# Side-chain changes in a nanobody against a BolA family regulator

The target was a BolA family transcriptional regulator from Pseudomonadota.

Target sequence: MSAERKQLLEERLQPLQPSHLDIVDESHLHAGHAGSKSGASHFRLYIWTPQFAGLTTLARHRLVYDRVQDLMPYPIHALSIVAKEHL

Starting nanobody, numbered sequentially along the chain: EVQVVESGGGLVQPGGSLRLSCAASGFTPNDVILGVGWYRQAPGNQHERVAIIHYDGSTDYPDSVKGRFTISRDNAKNTGYLQMNSLKSEDTAVYYCATAVNFDYRIIEWYWGQGTQVTVSS

Predicted structure:
Amino acid sequence: MSAERKQLLEERLQPLQPSHLDIVDESHLHAGHAGSKSGASHFRLYIWTPQFAGLTTLARHRLVYDRVQDLMPYPIHALSIVAKEHL
Amino acid sequence: EVQVVESGGGLVQPGGSLRLSCAASGFTPNDVILGVGWYRQAPGNQHERVAIIHYDGSTDYPDSVKGRFTISRDNAKNTGYLQMNSLKSEDTAVYYCATAVNFDYRIIEWYWGQGTQVTVSS
Repeated sequence: MSAERKQLLEERLQPLQPSHLDIVDESHLHAGHAGSKSGASHFRLYIWTPQFAGLTTLARHRLVYDRVQDLMPYPIHALSIVAKEHL
Repeated sequence: EVQVVESGGGLVQPGGSLRLSCAASGFTPNDVILGVGWYRQAPGNQHERVAIIHYDGSTDYPDSVKGRFTISRDNAKNTGYLQMNSLKSEDTAVYYCATAVNFDYRIIEWYWGQGTQVTVSS
């Protein structure tokens, strides 16, 4: 089950102070892309935070990368990101 | 498709040096490299990260190689390098380059090479 990997992502992302954080395991959708011999994980991340205000999409993704890159490429191989400021 | 190829491995005496290269290709114009890392695996062990260089130029190393290994990159050539000095028998492993890529500002994914063998033996 992917719950341990979701918890690791949640912990790493707390410094971004998200107002919304939803993490969806999409590993079953990417079996043909990953050399996933070890069950490489793909997650979709929905993250809203005021810290994204005024940032380009790339800059928002770099903030996420900075927080989670020590979890990649193992145990998390890929991370799809939906990054929004806040409603 | 993104491809990553390592080179520069070989047999070296204890105390010697090797320089590994990591060539990445197959990017589209919207793809952005976020980082280049070097990892090693000895038989029966998990991968160990031995160096990483990020998009902002910052680097990190575990204590086991700090002061002996230096990571660098040449962005114009999409090539990363690992300078390994003062090699020890414990450094014997297959060395892999892995590149973090942001594809079209939607997904961050890592690509591995096939590995290059480094053997430190007298």

Every structure and every shift in binding described here was computed, not measured.

## 1. E109T

E109T, in the binder's CDR3, was predicted to improve binding. The glutamate had hydrogen-bonded to target H77, in a loop, and rested against both that histidine and the adjoining strand residue A78. Threonine kept the hydrogen bond and gave up the packing. A short, neutral side chain may have supplied the same bond at a lower cost in desolvation and flexibility. This variant became the parent.

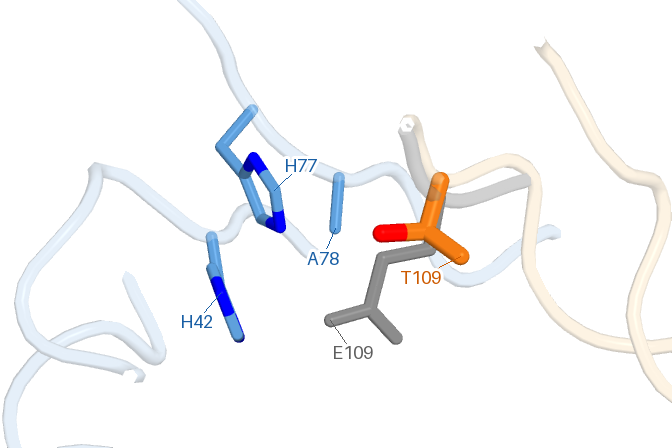
E109T beside target H42, H77 and A78, with the old side chain in gray, the new one in orange and target residues in blue. Throughout, dashed lines are the polar contacts of just the one model drawn; a bond that most other predictions lack is treated as absent in the text.

## 2. Y105F and T109E

With Y105F and T109E in CDR3, the modelled complex appeared less stable than the parent's. Phenylalanine kept the tyrosine's contact with target L58, reached target T57 and made a backbone hydrogen bond to target H61, while binder N102 lost touch with target L58. Glutamate recovered its packing against target H77 and A78. Undoing the previous change could account for the setback, though the two effects were not separated. Neither change was kept.

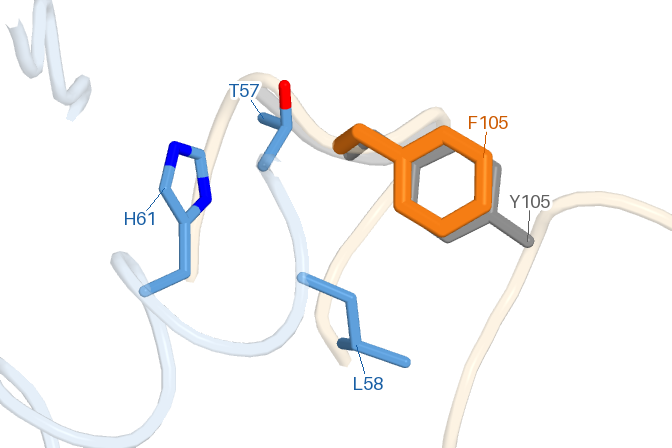
Y105F beside target T57, L58 and H61.

## 3. R106I

Relative to the parent, R106I made the nanobody a much poorer predicted binder. Both residues joined CDR3 to the target strand through a main-chain hydrogen bond with I81, so the contacts did not explain the loss. The arginine stayed.

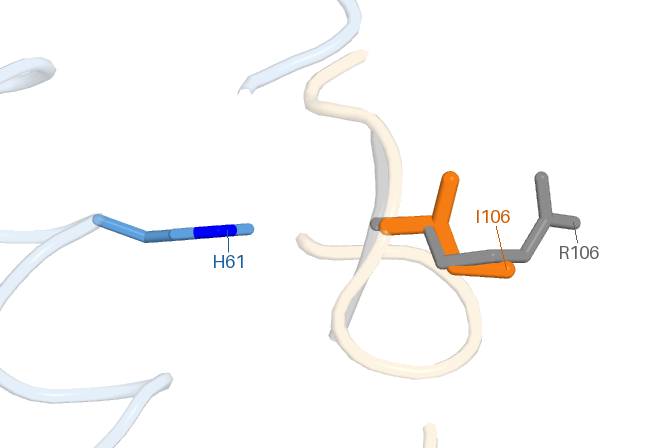
R106I near target H61.

## 4. I107W

For I107W, in CDR3, the prediction was weaker binding. Isoleucine had lain against target S80, and tryptophan spread further, onto target H30 and A78 as well. The broader contact did not help, perhaps because so large a ring was awkward to accommodate beside the strand. The change was dropped.

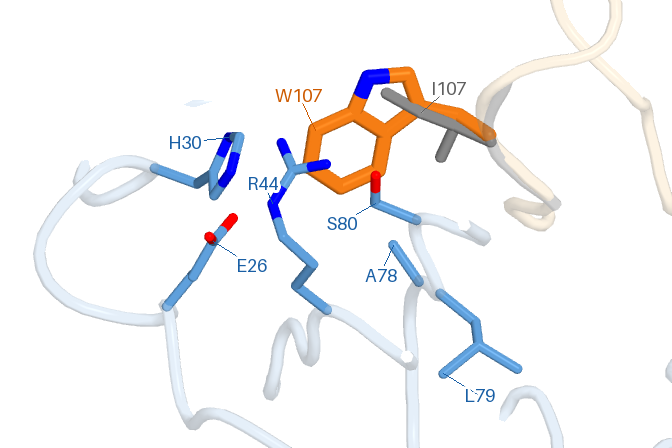
I107W among target E26, H30, R44, A78, L79 and S80.

## 5. H54W

Carrying H54W in CDR2, the computed complex appeared far less stable than the parent's. Histidine had hydrogen-bonded to target Y65 and nestled against Y65 and Q69 on the target helix. With tryptophan, the nanobody docked differently, and the new ring met target L58 and R62. The indole was probably too big for the histidine's place. The parent was retained.

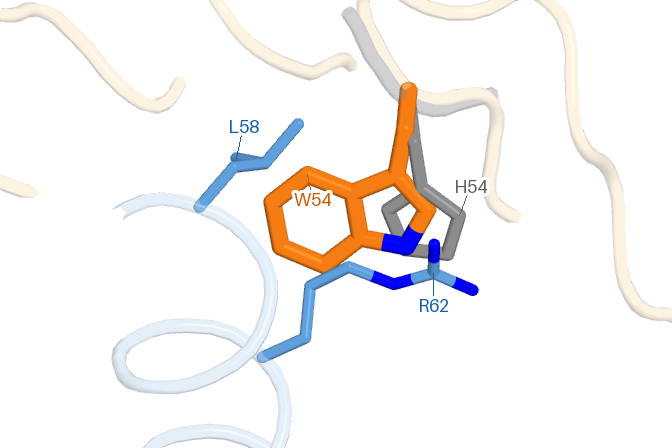
H54W with target L58 and R62, the old binder superimposed on the new pose.

## 6. L34I

L34I, in CDR1, gave a much poorer predicted binder than the parent. Leucine had leaned on target Y65 and hydrogen-bonded to it through the backbone, whereas isoleucine found no consistent contact. Binder V32 also parted from target L58, although binder I108 and W110 picked up target H61 and Y65, respectively. Since the two side chains are isomers, the likely trouble was shape, with the branch moved next to the backbone. The change was discarded.

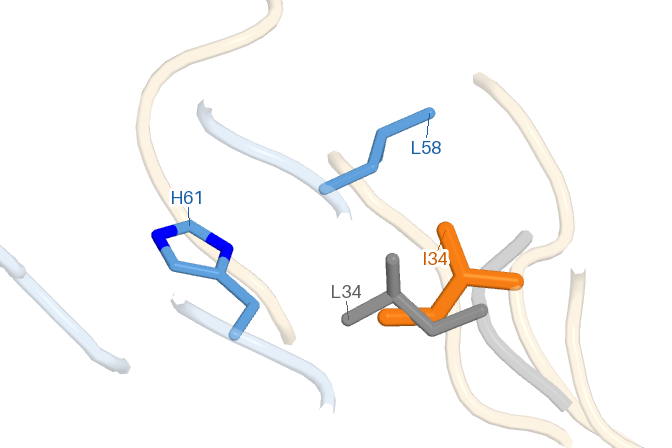
L34I with target L58 and H61, the old binder superimposed on the new pose.

## 7. G35A and Y105L

The prediction for G35A in CDR1 with Y105L in CDR3 was stronger binding. Alanine, like glycine, only grazed target Y65, and leucine took over the tyrosine's contact with target L58. Binder N102 shifted its packing from target L58 to H61, and binder T109 settled against target A78. Hydrogen bonds from the binder's L34 backbone to target Y65, and from its framework R49 to target Q69, were lost.

Alanine may have stiffened CDR1, or leucine may have been a neater partner for the aliphatic target L58, but neither was tested alone. Both went into the new parent.

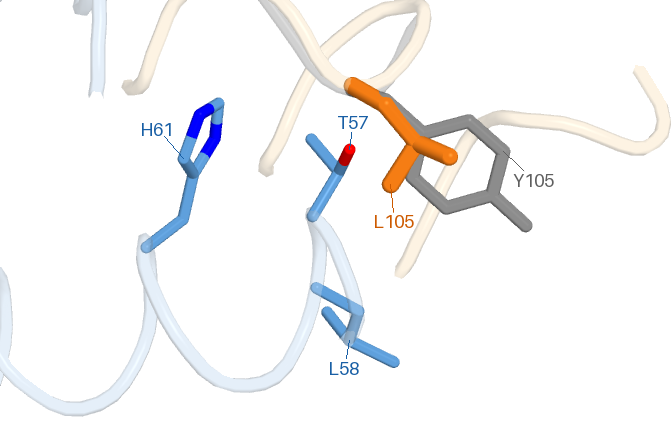
Y105L beside target T57, L58 and H61.

## 8. H54Y and N102T

With H54Y in CDR2 and N102T in CDR3, the modelled complex looked far less stable than the parent's. The nanobody sat differently, and the tyrosine traded the histidine's contacts with target Y65 and Q69 for packing and a hydrogen bond at target R62. Threonine lost the asparagine's hydrogen bond and packing with target H61 and found no lasting replacement. Either change could have been responsible, though a larger ring at binder position 54 had again coincided with altered docking. Both were dropped.

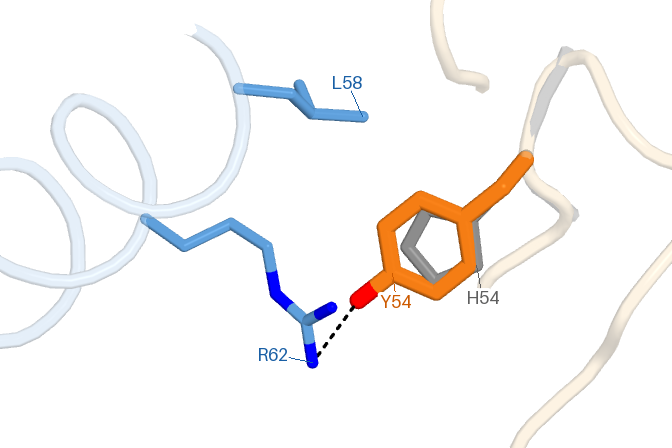
H54Y with target L58 and R62, the old binder superimposed on the new pose.

## 9. L105N

L105N left the nanobody about equivalent to the parent in predicted binding. Leucine had touched target L58, while asparagine lay against its helix neighbour T57. Binder N102 picked up the contact with target L58, which may have compensated. This CDR3 position apparently did not require a hydrophobic residue, but with nothing gained, leucine stayed.

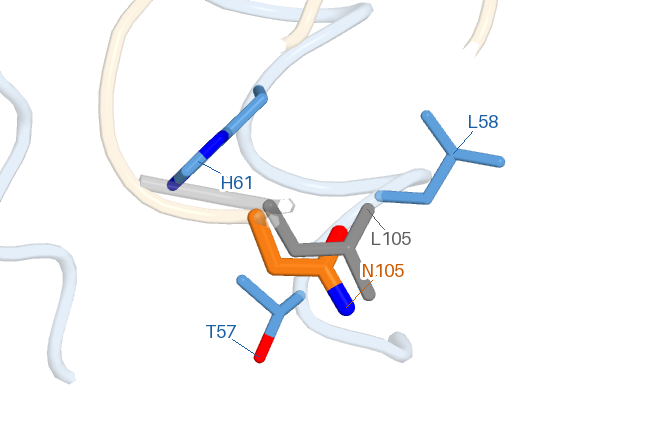
L105N beside target T57, L58 and H61.

## 10. L105V and R106Y

The adjacent CDR3 changes L105V and R106Y were predicted to weaken binding greatly. Valine held on to target L58 and added T57. Tyrosine, however, lost the main-chain hydrogen bond to target I81 and merely brushed target R44, H61 and the strand from L79 to I81. Binder Y39 also came away from target P73, and binder T109 from target A78. Given the earlier result with R106I, replacing the arginine was the likelier cause. The parent stood.

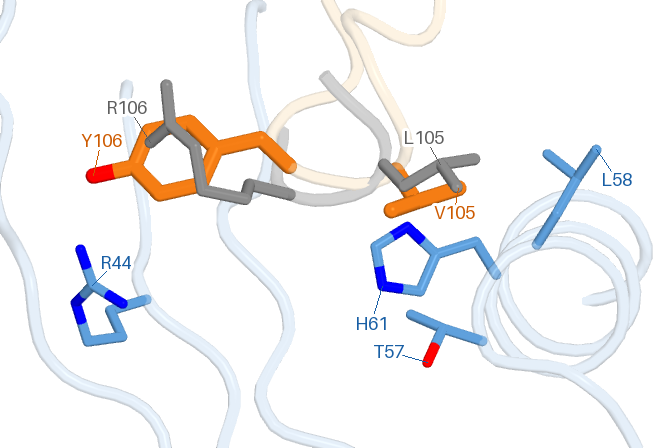
R106Y and L105V with target R44, T57, L58 and H61.

## 11. N102Y and T109K

Carrying N102Y and T109K in CDR3, the computed complex appeared much less stable than the parent's. Tyrosine preserved the asparagine's interactions with target H61 and extended to target L58, which binder V32 and L105 no longer touched. Lysine lay along target H77 and A78 without the threonine's hydrogen bond.

Binder R106 gained a hydrogen bond to target S80, and binder W110 a main-chain one to target H77, but the arginine also came close to target R44. Repulsion between those positive charges, together with the lost contacts, may have outweighed the gains. Neither change was carried forward.

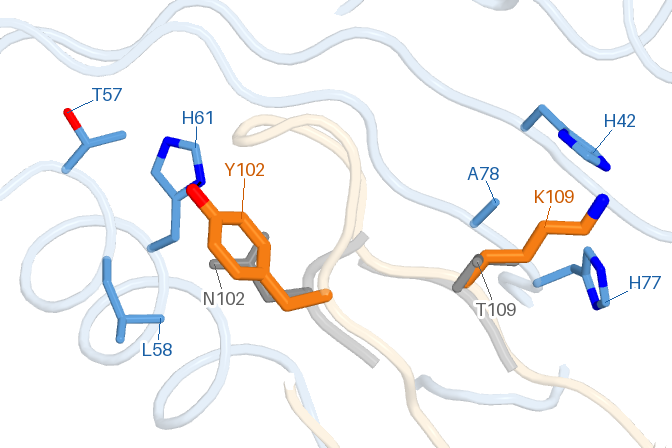
N102Y and T109K with target H42, T57, L58, H61, H77 and A78.

## 12. L34M and I107T

Relative to the parent, L34M in CDR1 and I107T in CDR3 made a better predicted binder. Methionine kept the leucine's contact with target Y65 and also reached R62, a turn away on the same helix. Threonine stayed against target S80, as isoleucine had, and added a hydrogen bond to it. A flexible, unbranched chain plausibly suited the helix face, and a hydroxyl the serine, though the credit could not be divided. This variant became the parent.

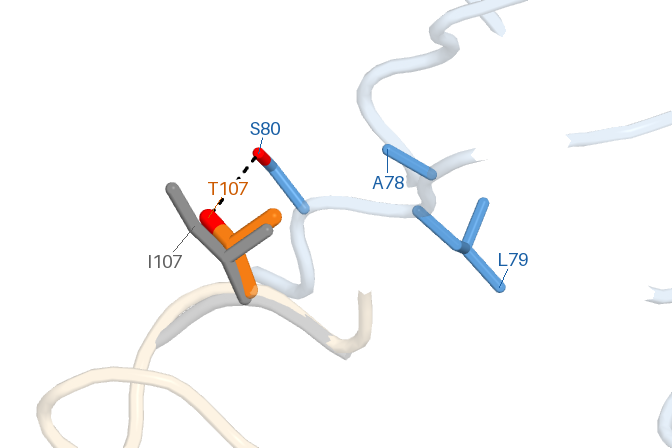
I107T beside target A78, L79 and S80.

## 13. Y55F and R106E

For Y55F in CDR2 with R106E in CDR3, the prediction was far weaker binding. Phenylalanine still covered target R62, Y65 and D66 but lacked the hydroxyl that had bonded to the aspartate. Next door, binder H54 lost its hydrogen bond and packing with target Y65. Glutamate retained the main-chain bond to target I81. The loosened CDR2 contacts offered one explanation, but replacing binder R106 had already proved costly by itself. Both changes were rejected.

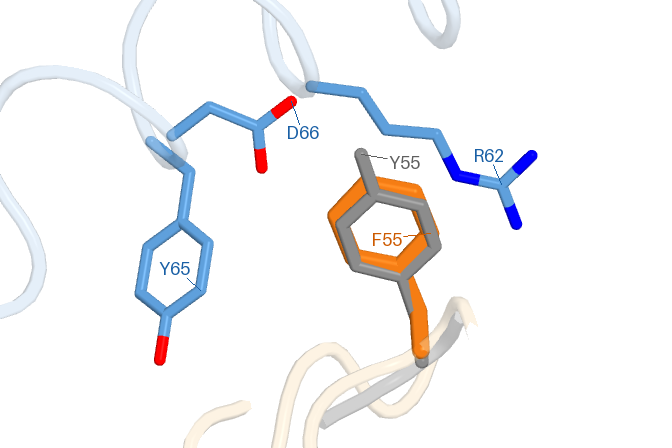
Y55F beside target R62, Y65 and D66.

## 14. Y55K and T109V

With Y55K in CDR2 and T109V in CDR3, the modelled complex appeared far less stable than the parent's. Lysine abandoned the tyrosine's seat on target R62, Y65 and D66 and only skimmed target L58. Valine, similar to threonine in shape but without a hydroxyl, held neither target H77 nor A78, and binder I108 lost contact with target M72. Both loops had given up interactions, so both changes may have contributed. Neither was kept.

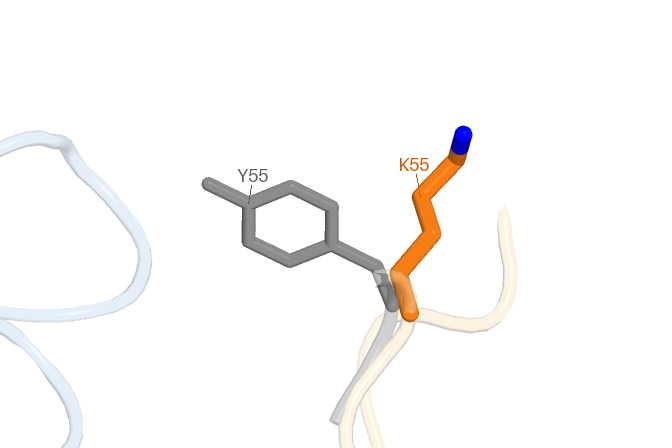
Y55K with the old binder superimposed on the new pose and no target residue near enough to draw.

## 15. N102R and I108M

N102R and I108M, both in CDR3, made a much poorer predicted binder than the parent. Asparagine had hydrogen-bonded to target H61. Isoleucine had sat among target Y65, M72 and I81 while its backbone paired with target L79. The variant could not be placed reliably on the target, so there were no new contacts to interpret and no way to assign the loss to either change. The parent was unchanged.

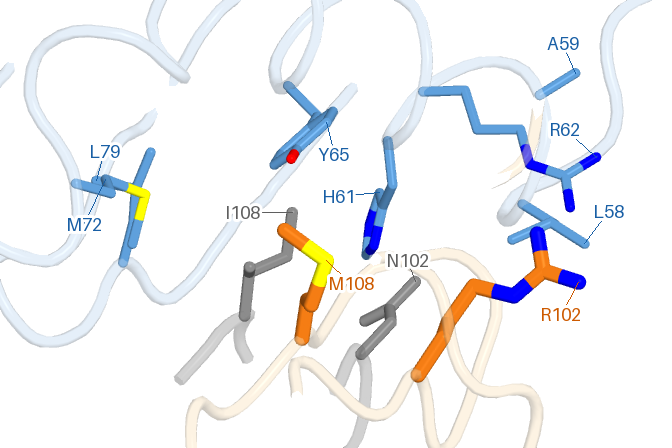
I108M and N102R, superimposed on the earlier design's pose, with target L58, H61, Y65, M72 and L79 among the residues drawn.

## 16. N102D and T109E

N102D with T109E, in CDR3, made no clear difference to predicted binding. Aspartate kept the asparagine's hydrogen bond to target H61 and added packing against it. Glutamate kept the threonine's bond to target H77 and contact with A78, and also lay against that histidine. Because glutamate alone had been less favorable than threonine, the aspartate may have offset it, although the surrounding sequence had also changed since then. The parent was retained.

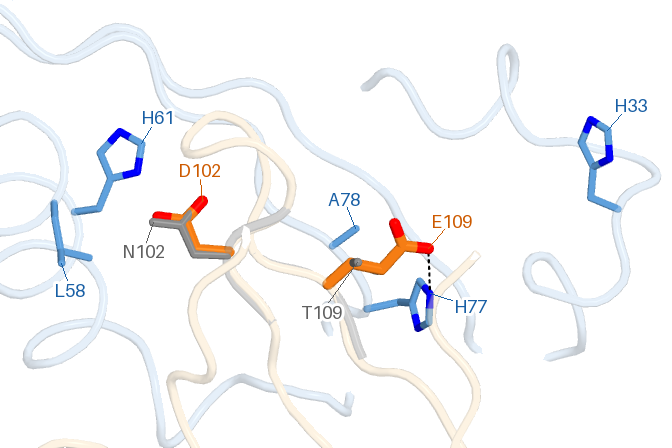
T109E and N102D with target H33, L58, H61, H77 and A78.

## The final design

The best design was variant 12, which carried L34M, G35A, Y105L, I107T and E109T. It was predicted to bind far better than the starting nanobody, and its interface was modelled with confidence.

Final sequence: EVQVVESGGGLVQPGGSLRLSCAASGFTPNDVIMAVGWYRQAPGNQHERVAIIHYDGSTDYPDSVKGRFTISRDNAKNTGYLQMNSLKSEDTAVYYCATAVNFDLRTITWYWGQGTQVTVSS

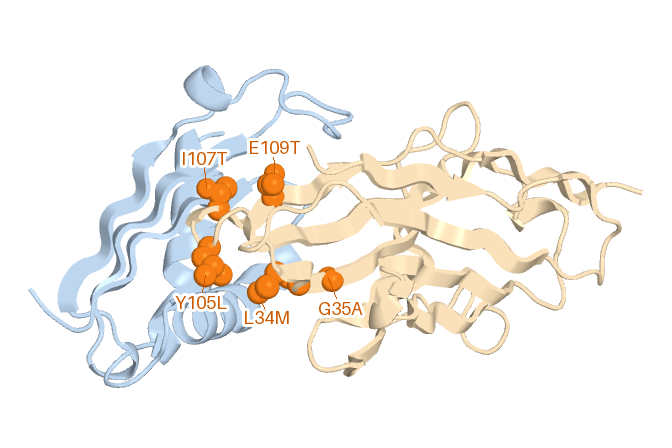
The whole final complex, with the target in pale blue, the binder in pale orange and the side chains that differ from the start as orange spheres.

## What the predictions favored

Against the target helix bearing R62, Y65, D66 and Q69, the predictions favored histidine at binder position 54 and tyrosine at 55, each combining ring packing with a hydrogen bond. Leucine or methionine suited binder position 34, with alanine accepted beside it.

Along the target strand, they favored main-chain pairing through binder R106 and I108, with the isoleucine filling a hydrophobic patch. The best design had small hydroxyl side chains at binder 107 and 109, bonded to target S80 and H77. Binder Y39, W110 and W112 surrounded target P73 but were never varied. Binder 102 did best with a short hydrogen-bonding partner for target H61, either asparagine or aspartate, while 105 accepted leucine or asparagine.

The predictions argued against larger rings at binder 54, isoleucine at 34, tryptophan at 107 and replacing R106. Variants that replaced binder Y55 or I108, or lost the hydrogen bond at 109, also fared badly, though always with a second change present. Extra contact alone was a poor guide to predicted affinity.